The target is an Immunity protein 63 domain-containing protein from the Chryseobacterium group, possibly a single domain of it.

Target sequence: MWYIFDNSNSIGKKGSEGGIILSDFENSNGARITIEQDGNIAPFSVTIGIYNLMFHTYFCSSQEEAISFREETIEKIDDIFNLLKVDNENRNEEWEINFNHKIEEICKN

Starting minibinder sequence: QPLPADFPFYLAKSNRPLSEVLASAREFFRDDPETVALIEAAIDDVVREEGVDPDEPYNGVVRRRPR

Here is the predicted structure of the unmutated complex.
Amino acid sequence: MWYIFDNSNSIGKKGSEGGIILSDFENSNGARITIEQDGNIAPFSVTIGIYNLMFHTYFCSSQEEAISFREETIEKIDDIFNLLKVDNENRNEEWEINFNHKIEEICKN
Amino acid sequence: QPLPADFPFYLAKSNRPLSEVLASAREFFRDDPETVALIEAAIDDVVREEGVDPDEPYNGVVRRRPR
């Protein structure tokens, strides 16, 4: 389940890319996704963290691109958490290929 | 549903130094020192095993198991 990070206390503050946080969401399963404007590298950034699993920042030139990436990535993170519901003893080679593919889809950008 | 202790950690390419990736991660995960420690360990392993200068731009994907 996705909800606003820190009761919106991060909105308008500087984020990890040095920009101003425009949106900030957390997943109850342990993930965060943040859009910043005017950071150090690009006009917009989308930073994604899955606790104990991954960290990635997507840089783009427009707010529409940032929002589109956020919406696509939220779905992929939900898929990752659904895959993580599989018990360890049932995580076969097919599971591992699917899981790694989902991570890589997010990270290729 | 917790991750196994040896599960790989993934850092994606961003064409920036790993030292800058680490600084960004420390701010992003400032309330989660366990995740920061995993990122630090993954970066340290890449620096040591691949001979990467952490202050030079990096375009790889880091997929390191903790320990």

All structures and binding outcomes described here are computed predictions, and none comes from an assay.

## Round 1: F28L+E34F

Compared with the starting design, which is the first template, F28L+E34F is predicted to bind much worse. Binder Phe28, in the first helix, lies against target Ser16, Arg32, Thr47, Ile48 and Phe55, while Glu34, in the second helix, touches target Asn52. The variant cannot be placed reliably on the target. Leucine may cover too little of the ring's broad site, but the two edits cannot be separated here.

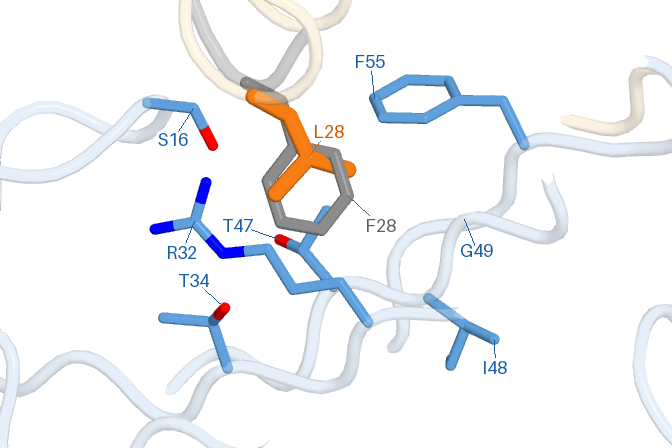
F28L near target Arg32, Thr47 and Phe55, with the old side chain gray, the new one orange and target residues blue. Dashes in these pictures mark polar contacts in a single prediction; only those that persist from model to model count as bonds in the text.

## Round 2: F29A+R63F

The binder bearing F29A+R63F is expected to stick less well than the template. Phe29, in the first helix, rests against target Gly49, Tyr51 and Phe55, and alanine keeps none of these contacts. Arg63, on the second strand, only grazes target Asn100, and its replacement finds no lasting partner. The missing ring at position 29 is the likelier cause.

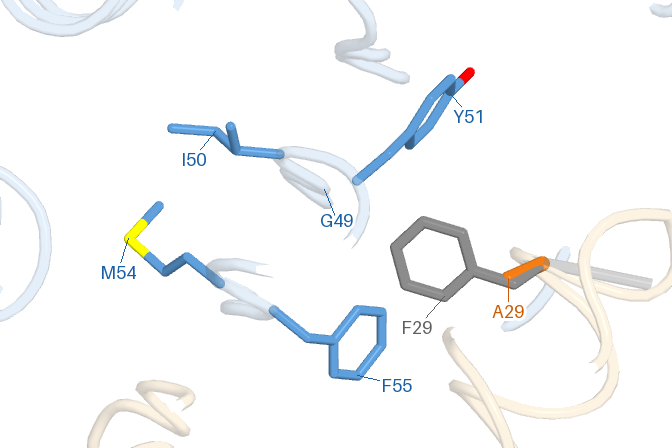
F29A beside target Gly49, Tyr51 and Phe55.

## Round 3: S14K+V61I

According to the prediction, S14K+V61I makes the binder better at holding the target. On the first strand, Ser14 only brushes target Phe59, whereas the longer lysine hydrogen-bonds to the backbone of target Lys108. On the second strand, isoleucine reaches target Cys107, which valine does not.

Binder Ala12 trades its packing against target His56 for a backbone hydrogen bond, and binder Arg16 loses target Thr57 and Phe59. Added reach may explain the net gain, and both edits enter the template.

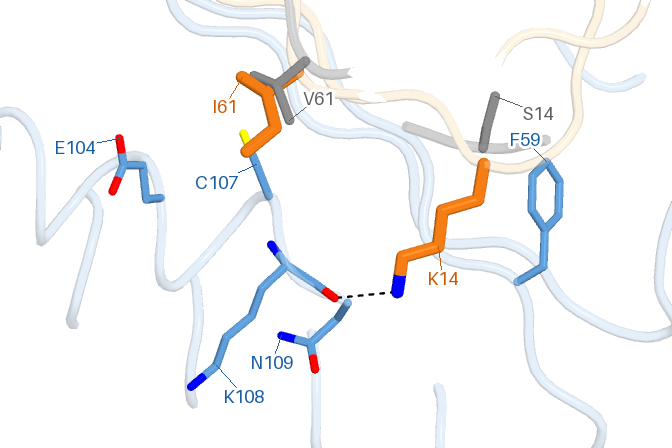
S14K and V61I with target Phe59, Cys107 and Lys108.

## Round 4: A25Y

Relative to the template, A25Y makes the predicted interaction far weaker. Binder Ala25 sits in the first helix with its methyl group against target Phe55. With tyrosine there, no dependable binding arrangement emerges. The space between the helix and the target's sheet is probably too tight for an aromatic ring.

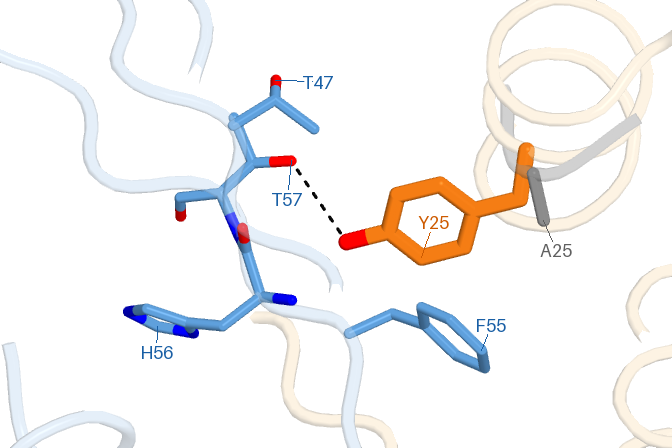
A25Y near target Thr47, Phe55 and Thr57.

## Round 5: A25L

Here A25L lowers predicted binding. Leucine still touches target Phe55, but binder Phe9 and Ile39 lose that ring, and binder Tyr10 loses target Met54. Binder Thr35 gains only some packing against target Asn52. The larger side chain seems to act as a wedge, keeping its own contact at its neighbors' expense.

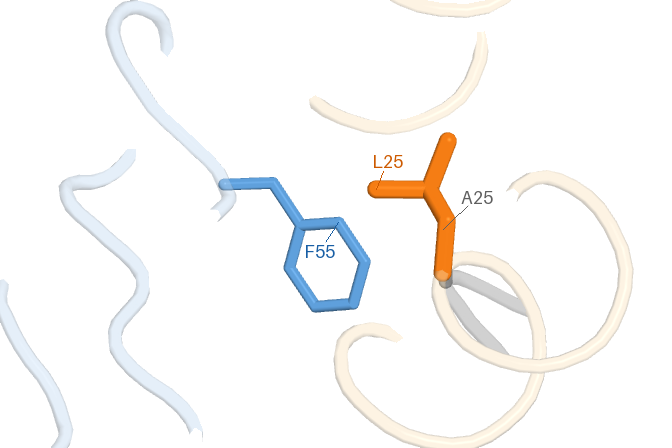
A25L beside target Phe55.

## Round 6: E27S+F28D

Set against the template, E27S+F28D is computed to bind much worse, and its position on the target is uncertain. The edits shorten binder Glu27, which touches target Ser16, and replace the adjacent ring with a carboxylate. Although target Arg32 is nearby, aspartate probably cannot make up for the lost nonpolar surface, and burying its charge would be costly. The serine's share is unknown.

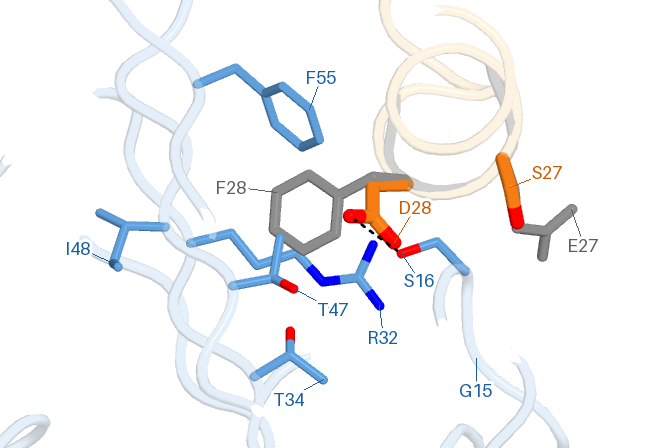
E27S and F28D near target Ser16, Arg32 and Phe55.

## Round 7: L11F+F29Q

With L11F+F29Q, the modelled binder sticks less well than the template. Leu11, on the first strand, nestles against target Phe55, while the bulkier phenylalanine hardly meets it. Gln29 retains target Tyr51 but gives up Gly49 and Phe55, and binder Ser24 loses its hydrogen bond to target Ser16. Both edits thin the cover around target Phe55, so either could be responsible.

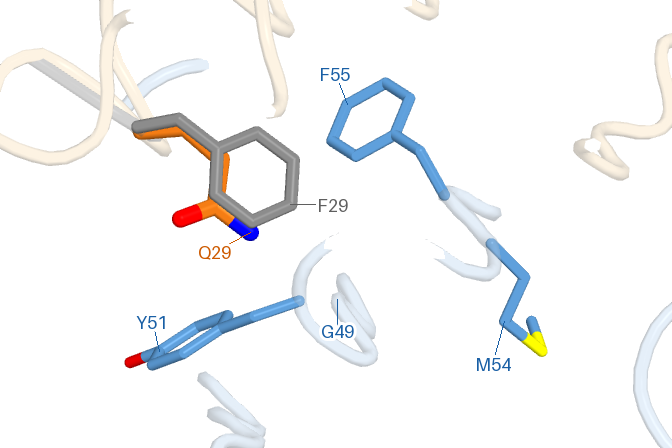
F29Q with target Gly49, Tyr51 and Phe55.

## Round 8: E27A+F28G

The prediction is that E27A+F28G leaves the binder far worse at holding the target. No trustworthy complex is obtained. Alanine trims the side chain that meets target Ser16, and glycine removes the ring lying across target Thr47, Ile48 and Phe55. Glycine also favors helices poorly, so both the contact surface and its support may suffer.

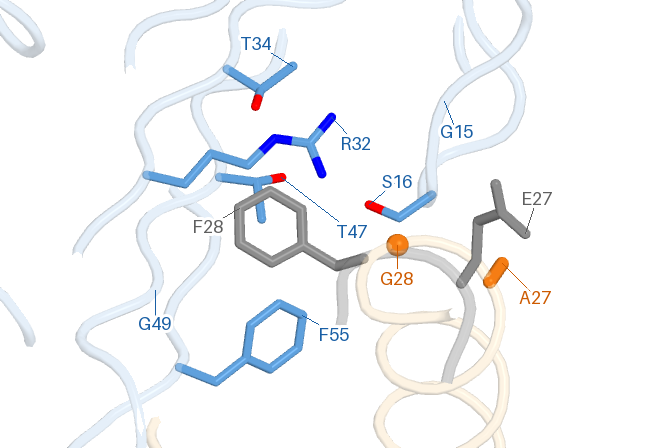
E27A and F28G near target Ser16, Arg32, Thr47 and Phe55.

## Round 9: S24D+F29A

Relative to the template, S24D+F29A greatly weakens the computed interaction. Binder Ser24, in the first helix, hydrogen-bonds to target Ser16 and Glu17. Aspartate would put a negative charge beside that glutamate, while Ala29 again removes a ring from target Tyr51 and Phe55. The variant has no well-defined placement. Repulsion may explain why it fares worse than the F29A variant of round 2, though S24D is not tested alone.

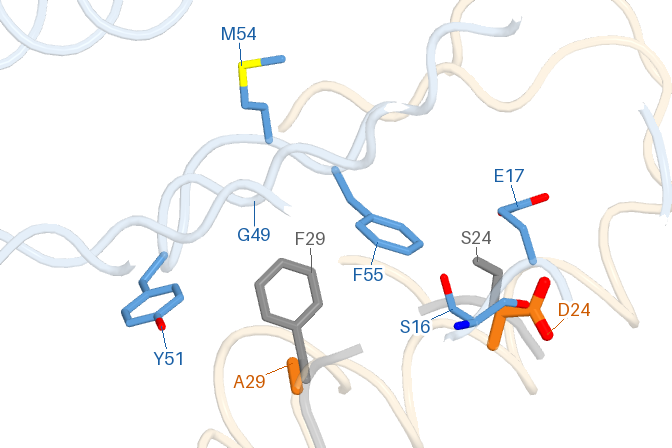
S24D and F29A with target Ser16, Glu17, Tyr51 and Phe55.

## Round 10: F28W

Here F28W sharply lowers predicted binding. Tryptophan keeps the phenylalanine's partners, adds target Thr34 and Gly49, and hydrogen-bonds to Thr34. Elsewhere, binder Arg16 regains target Phe59, but binder Phe9 loses target Phe55 and Tyr10 loses target Met54. The larger ring may shift the first strand in this template, although the contacts do not account for so large a drop.

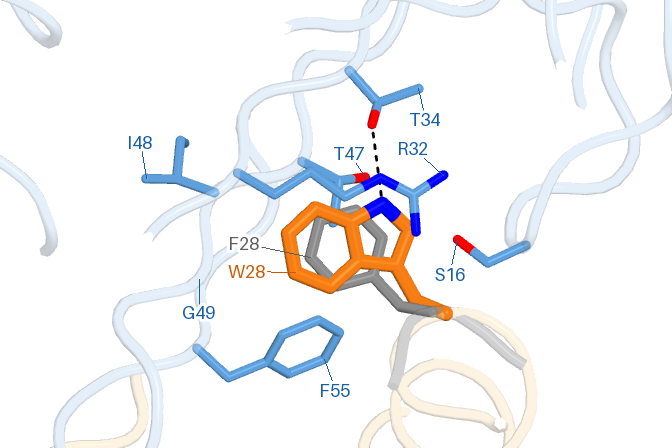
F28W among target Arg32, Thr34, Thr47, Gly49 and Phe55.

## Round 11: A12G

Compared with the template, A12G is predicted to bind much better. Ala12, on the binder's first strand, touches target Cys107 and makes a backbone hydrogen bond to target His56. Glycine instead pairs backbone to backbone with target Phe55. Binder Lys13 now pairs with the backbone of target Cys107, Ile61 reaches target Lys108, and Leu3 meets target Phe99.

Binder Lys14 loses its hydrogen bond and Phe7 leaves target Trp95. Removing the methyl group apparently lets the strand settle closer, extending the pairing that binder Tyr10 makes with the target's sheet. A12G joins the template.

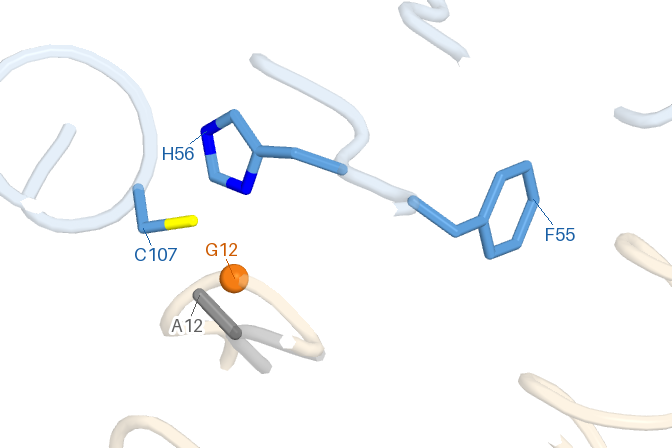
A12G beside target Phe55, His56 and Cys107.

## Round 12: G12S+S24H

The binder bearing G12S+S24H is expected to stick far less well than the template. Ser12 keeps the backbone pairing and adds hydrogen bonds to target His56 and Cys107. His24 still bonds to target Glu17 and now to the backbone of Ser16.

Binder Lys13, however, trades its pairing with target Cys107 for contacts with Glu17, Phe55 and His56. Binder Ile61 loses target Lys108, and Phe28 loses target Ser16. The new bonds may come at the price of crowding at either edited position.

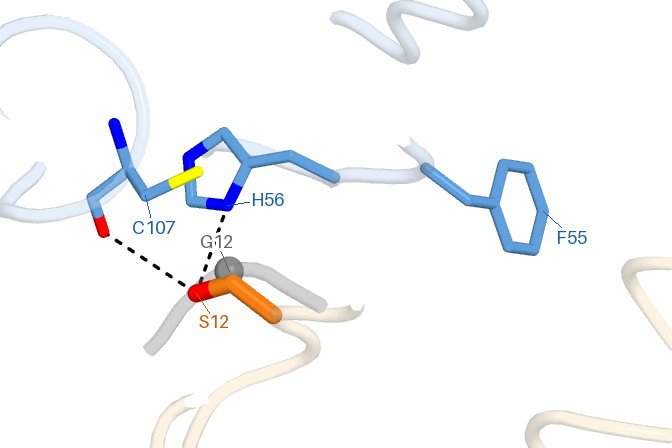
G12S with target Phe55, His56 and Cys107.

## Round 13: K13P+F28W

According to the prediction, K13P+F28W makes the binder about as good at holding the target as before, and the template stays. Proline lacks a backbone NH and keeps neither of Lys13's contacts, with target Cys107 and Lys108. Binder Gly12 switches its hydrogen bond from target Phe55 to His56, and the N-terminal loop rearranges.

Trp28 makes the same contacts as in round 10, this time without a net penalty. Gly12 or Pro13 may help accommodate it, so its effect appears to depend on context.

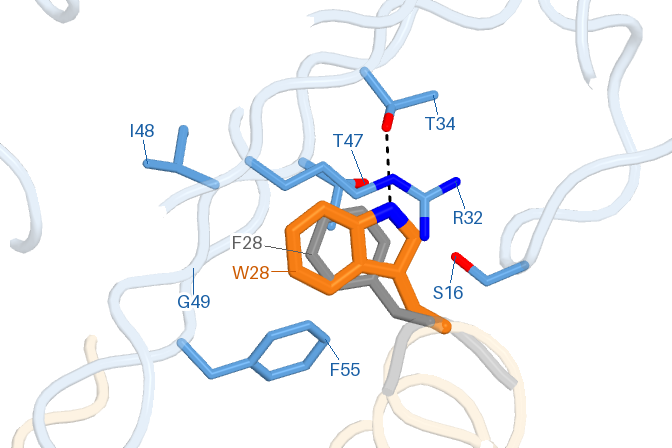
F28W near target Arg32, Thr34, Gly49 and Phe55.

## Round 14: F9R+I61V

Relative to the template, F9R+I61V makes the modelled interaction much weaker. Binder Phe9, on the first strand, spans target Asn52 through Phe55. Arginine only touches Leu53 and bonds to the backbone of Asn52. Binder Tyr10 gains target Cys107 but loses Met54 and its backbone pairing with Leu53.

Val61, meanwhile, falls short of target Cys107 and Lys108. Both a charge on a largely nonpolar patch and the shorter reach could contribute.

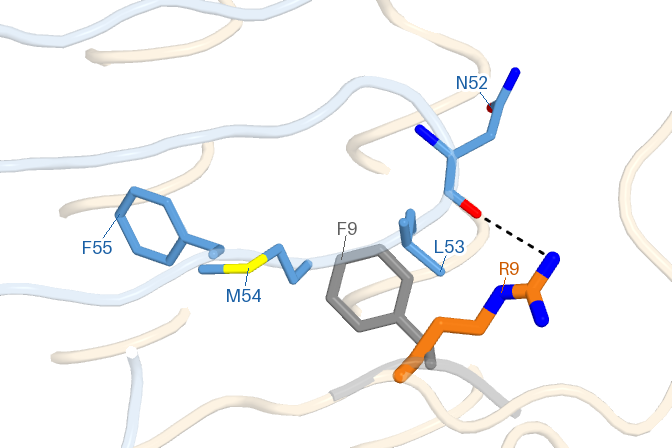
F9R along target Asn52, Leu53, Met54 and Phe55.

## Round 15: F28L

Here F28L alone strongly lowers predicted binding, and the binder cannot be positioned with any certainty. This edit could therefore have sufficed for the loss in round 1, although the template has since changed. Leucine is hydrophobic, but its branched shape probably cannot match a flat ring between target Arg32, Thr47 and Phe55.

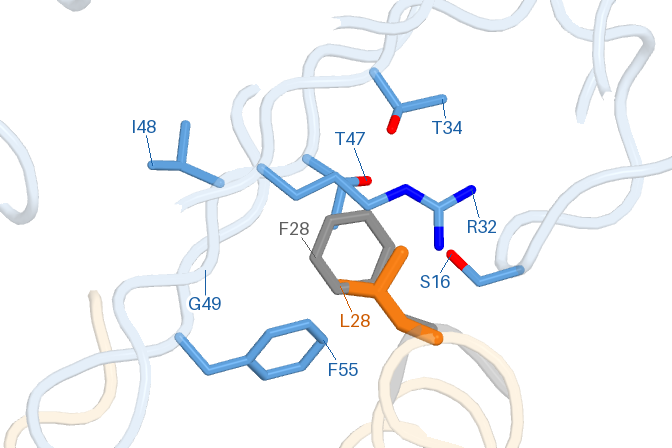
F28L near target Arg32, Thr47, Ile48 and Phe55.

## Round 16: F28M+E34F

Set against the template, F28M+E34F is computed to bind far worse, again without a reliable placement. Methionine is flexible but offers less surface than Phe28 to the target's sheet, consistent with a need for a ring. E34F puts a hydrophobe beside polar target Asn52, but it appears only alongside edits at position 28, so its own effect is unresolved.

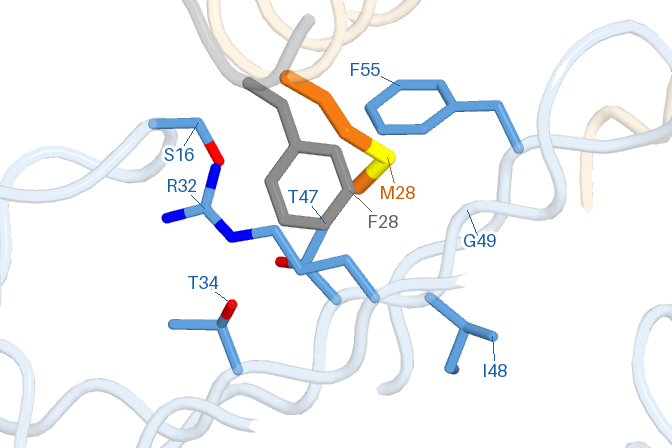
F28M, with the variant laid onto the earlier design's pose, near target Arg32, Thr47 and Phe55.

## Round 17: A25L

With A25L, the binder is predicted to stick far less well than the template. As in round 5, leucine touches target Phe55 while binder Phe9 loses it. Binder Pro2 and Leu3 also lose target Arg91 and Phe99, respectively, although Phe7 gains target Trp95 and Gly12 bonds to target His56. These shifts do not explain the size of the loss, but the repeated result suggests little spare room at position 25.

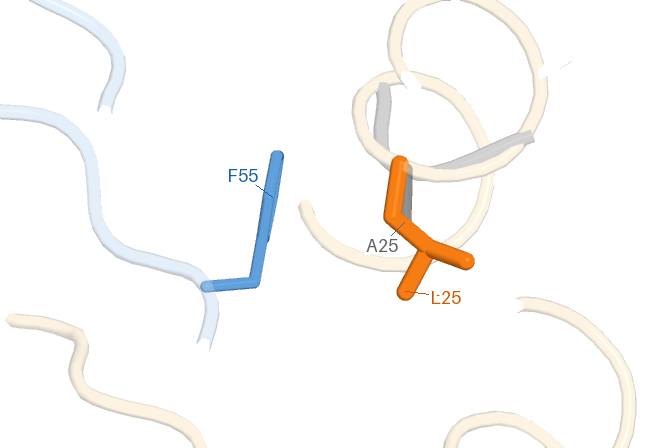
A25L next to target Phe55.

## Round 18: F7L+K13V

According to the prediction, F7L+K13V makes the binder better at holding the target. In the N-terminal loop, Phe7 touches target Leu53 and Phe99, whereas leucine lies against Trp95 and Phe99 on the target's helix. Val13 gives up lysine's contacts with target Cys107 and Lys108 and only skims His56.

Binder Tyr10 adds packing against target Asn100, Gly12 bonds to target His56, and Ile61 reaches target Glu104, while Pro2 and Leu3 lose some contacts. Leucine may fit the helix better, and valine may steady the strand, but neither is tested alone. Both edits are kept.

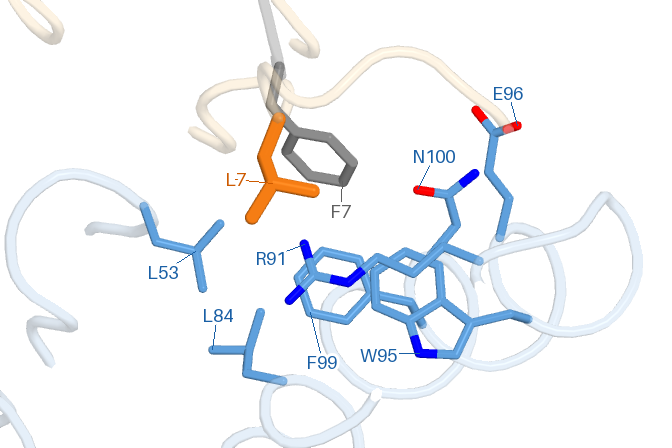
F7L among target Leu53, Trp95 and Phe99.

## What the predictions favor

The best design is that of round 18. It carries F7L+A12G+K13V+S14K+V61I and is predicted, with a confidently modelled interface, to bind far better than the start.

Final sequence: QPLPADLPFYLGVKNRPLSEVLASAREFFRDDPETVALIEAAIDDVVREEGVDPDEPYNGIVRRRPR

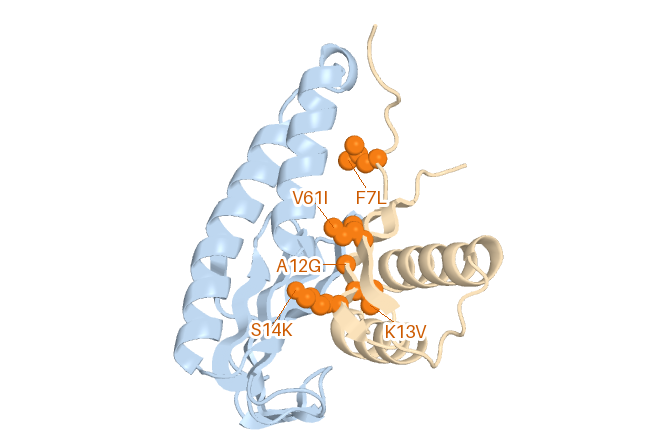
The final complex, with the target pale blue, the binder pale orange and the side chains that differ from the start as orange spheres.

The predictions favor a binder that pairs a strand with the target's sheet and surrounds target Phe55 with closely fitted nonpolar groups. Binder Tyr10 and Gly12 supply the backbone pairing, and glycine at 12 gives the clearest gain from a single edit. Phe9 covers target Leu53 and Met54, while Leu11, Val21 and Ile39 meet Phe55.

In the first helix, the models prefer phenylalanine at 28 and 29, a small alanine at 25, and serine at 24 facing target Ser16 and Glu17. Leu7 and Ile61 provide aliphatic contact with the target's helical surface, though each arrives with a second edit. At the edges, binder Arg16 forms a salt bridge with target Glu17, and Arg63 and Arg65 do so with target Glu96.

The predictions argue against bulk at 25 and nonaromatic residues at 28, where even tryptophan is tolerated in only one setting. On the evidence of paired edits, they also discourage arginine at 9, aspartate at 24 and loss of the ring at 29. Extra contacts at one residue are no guarantee of better predicted binding, especially when its neighbors lose theirs.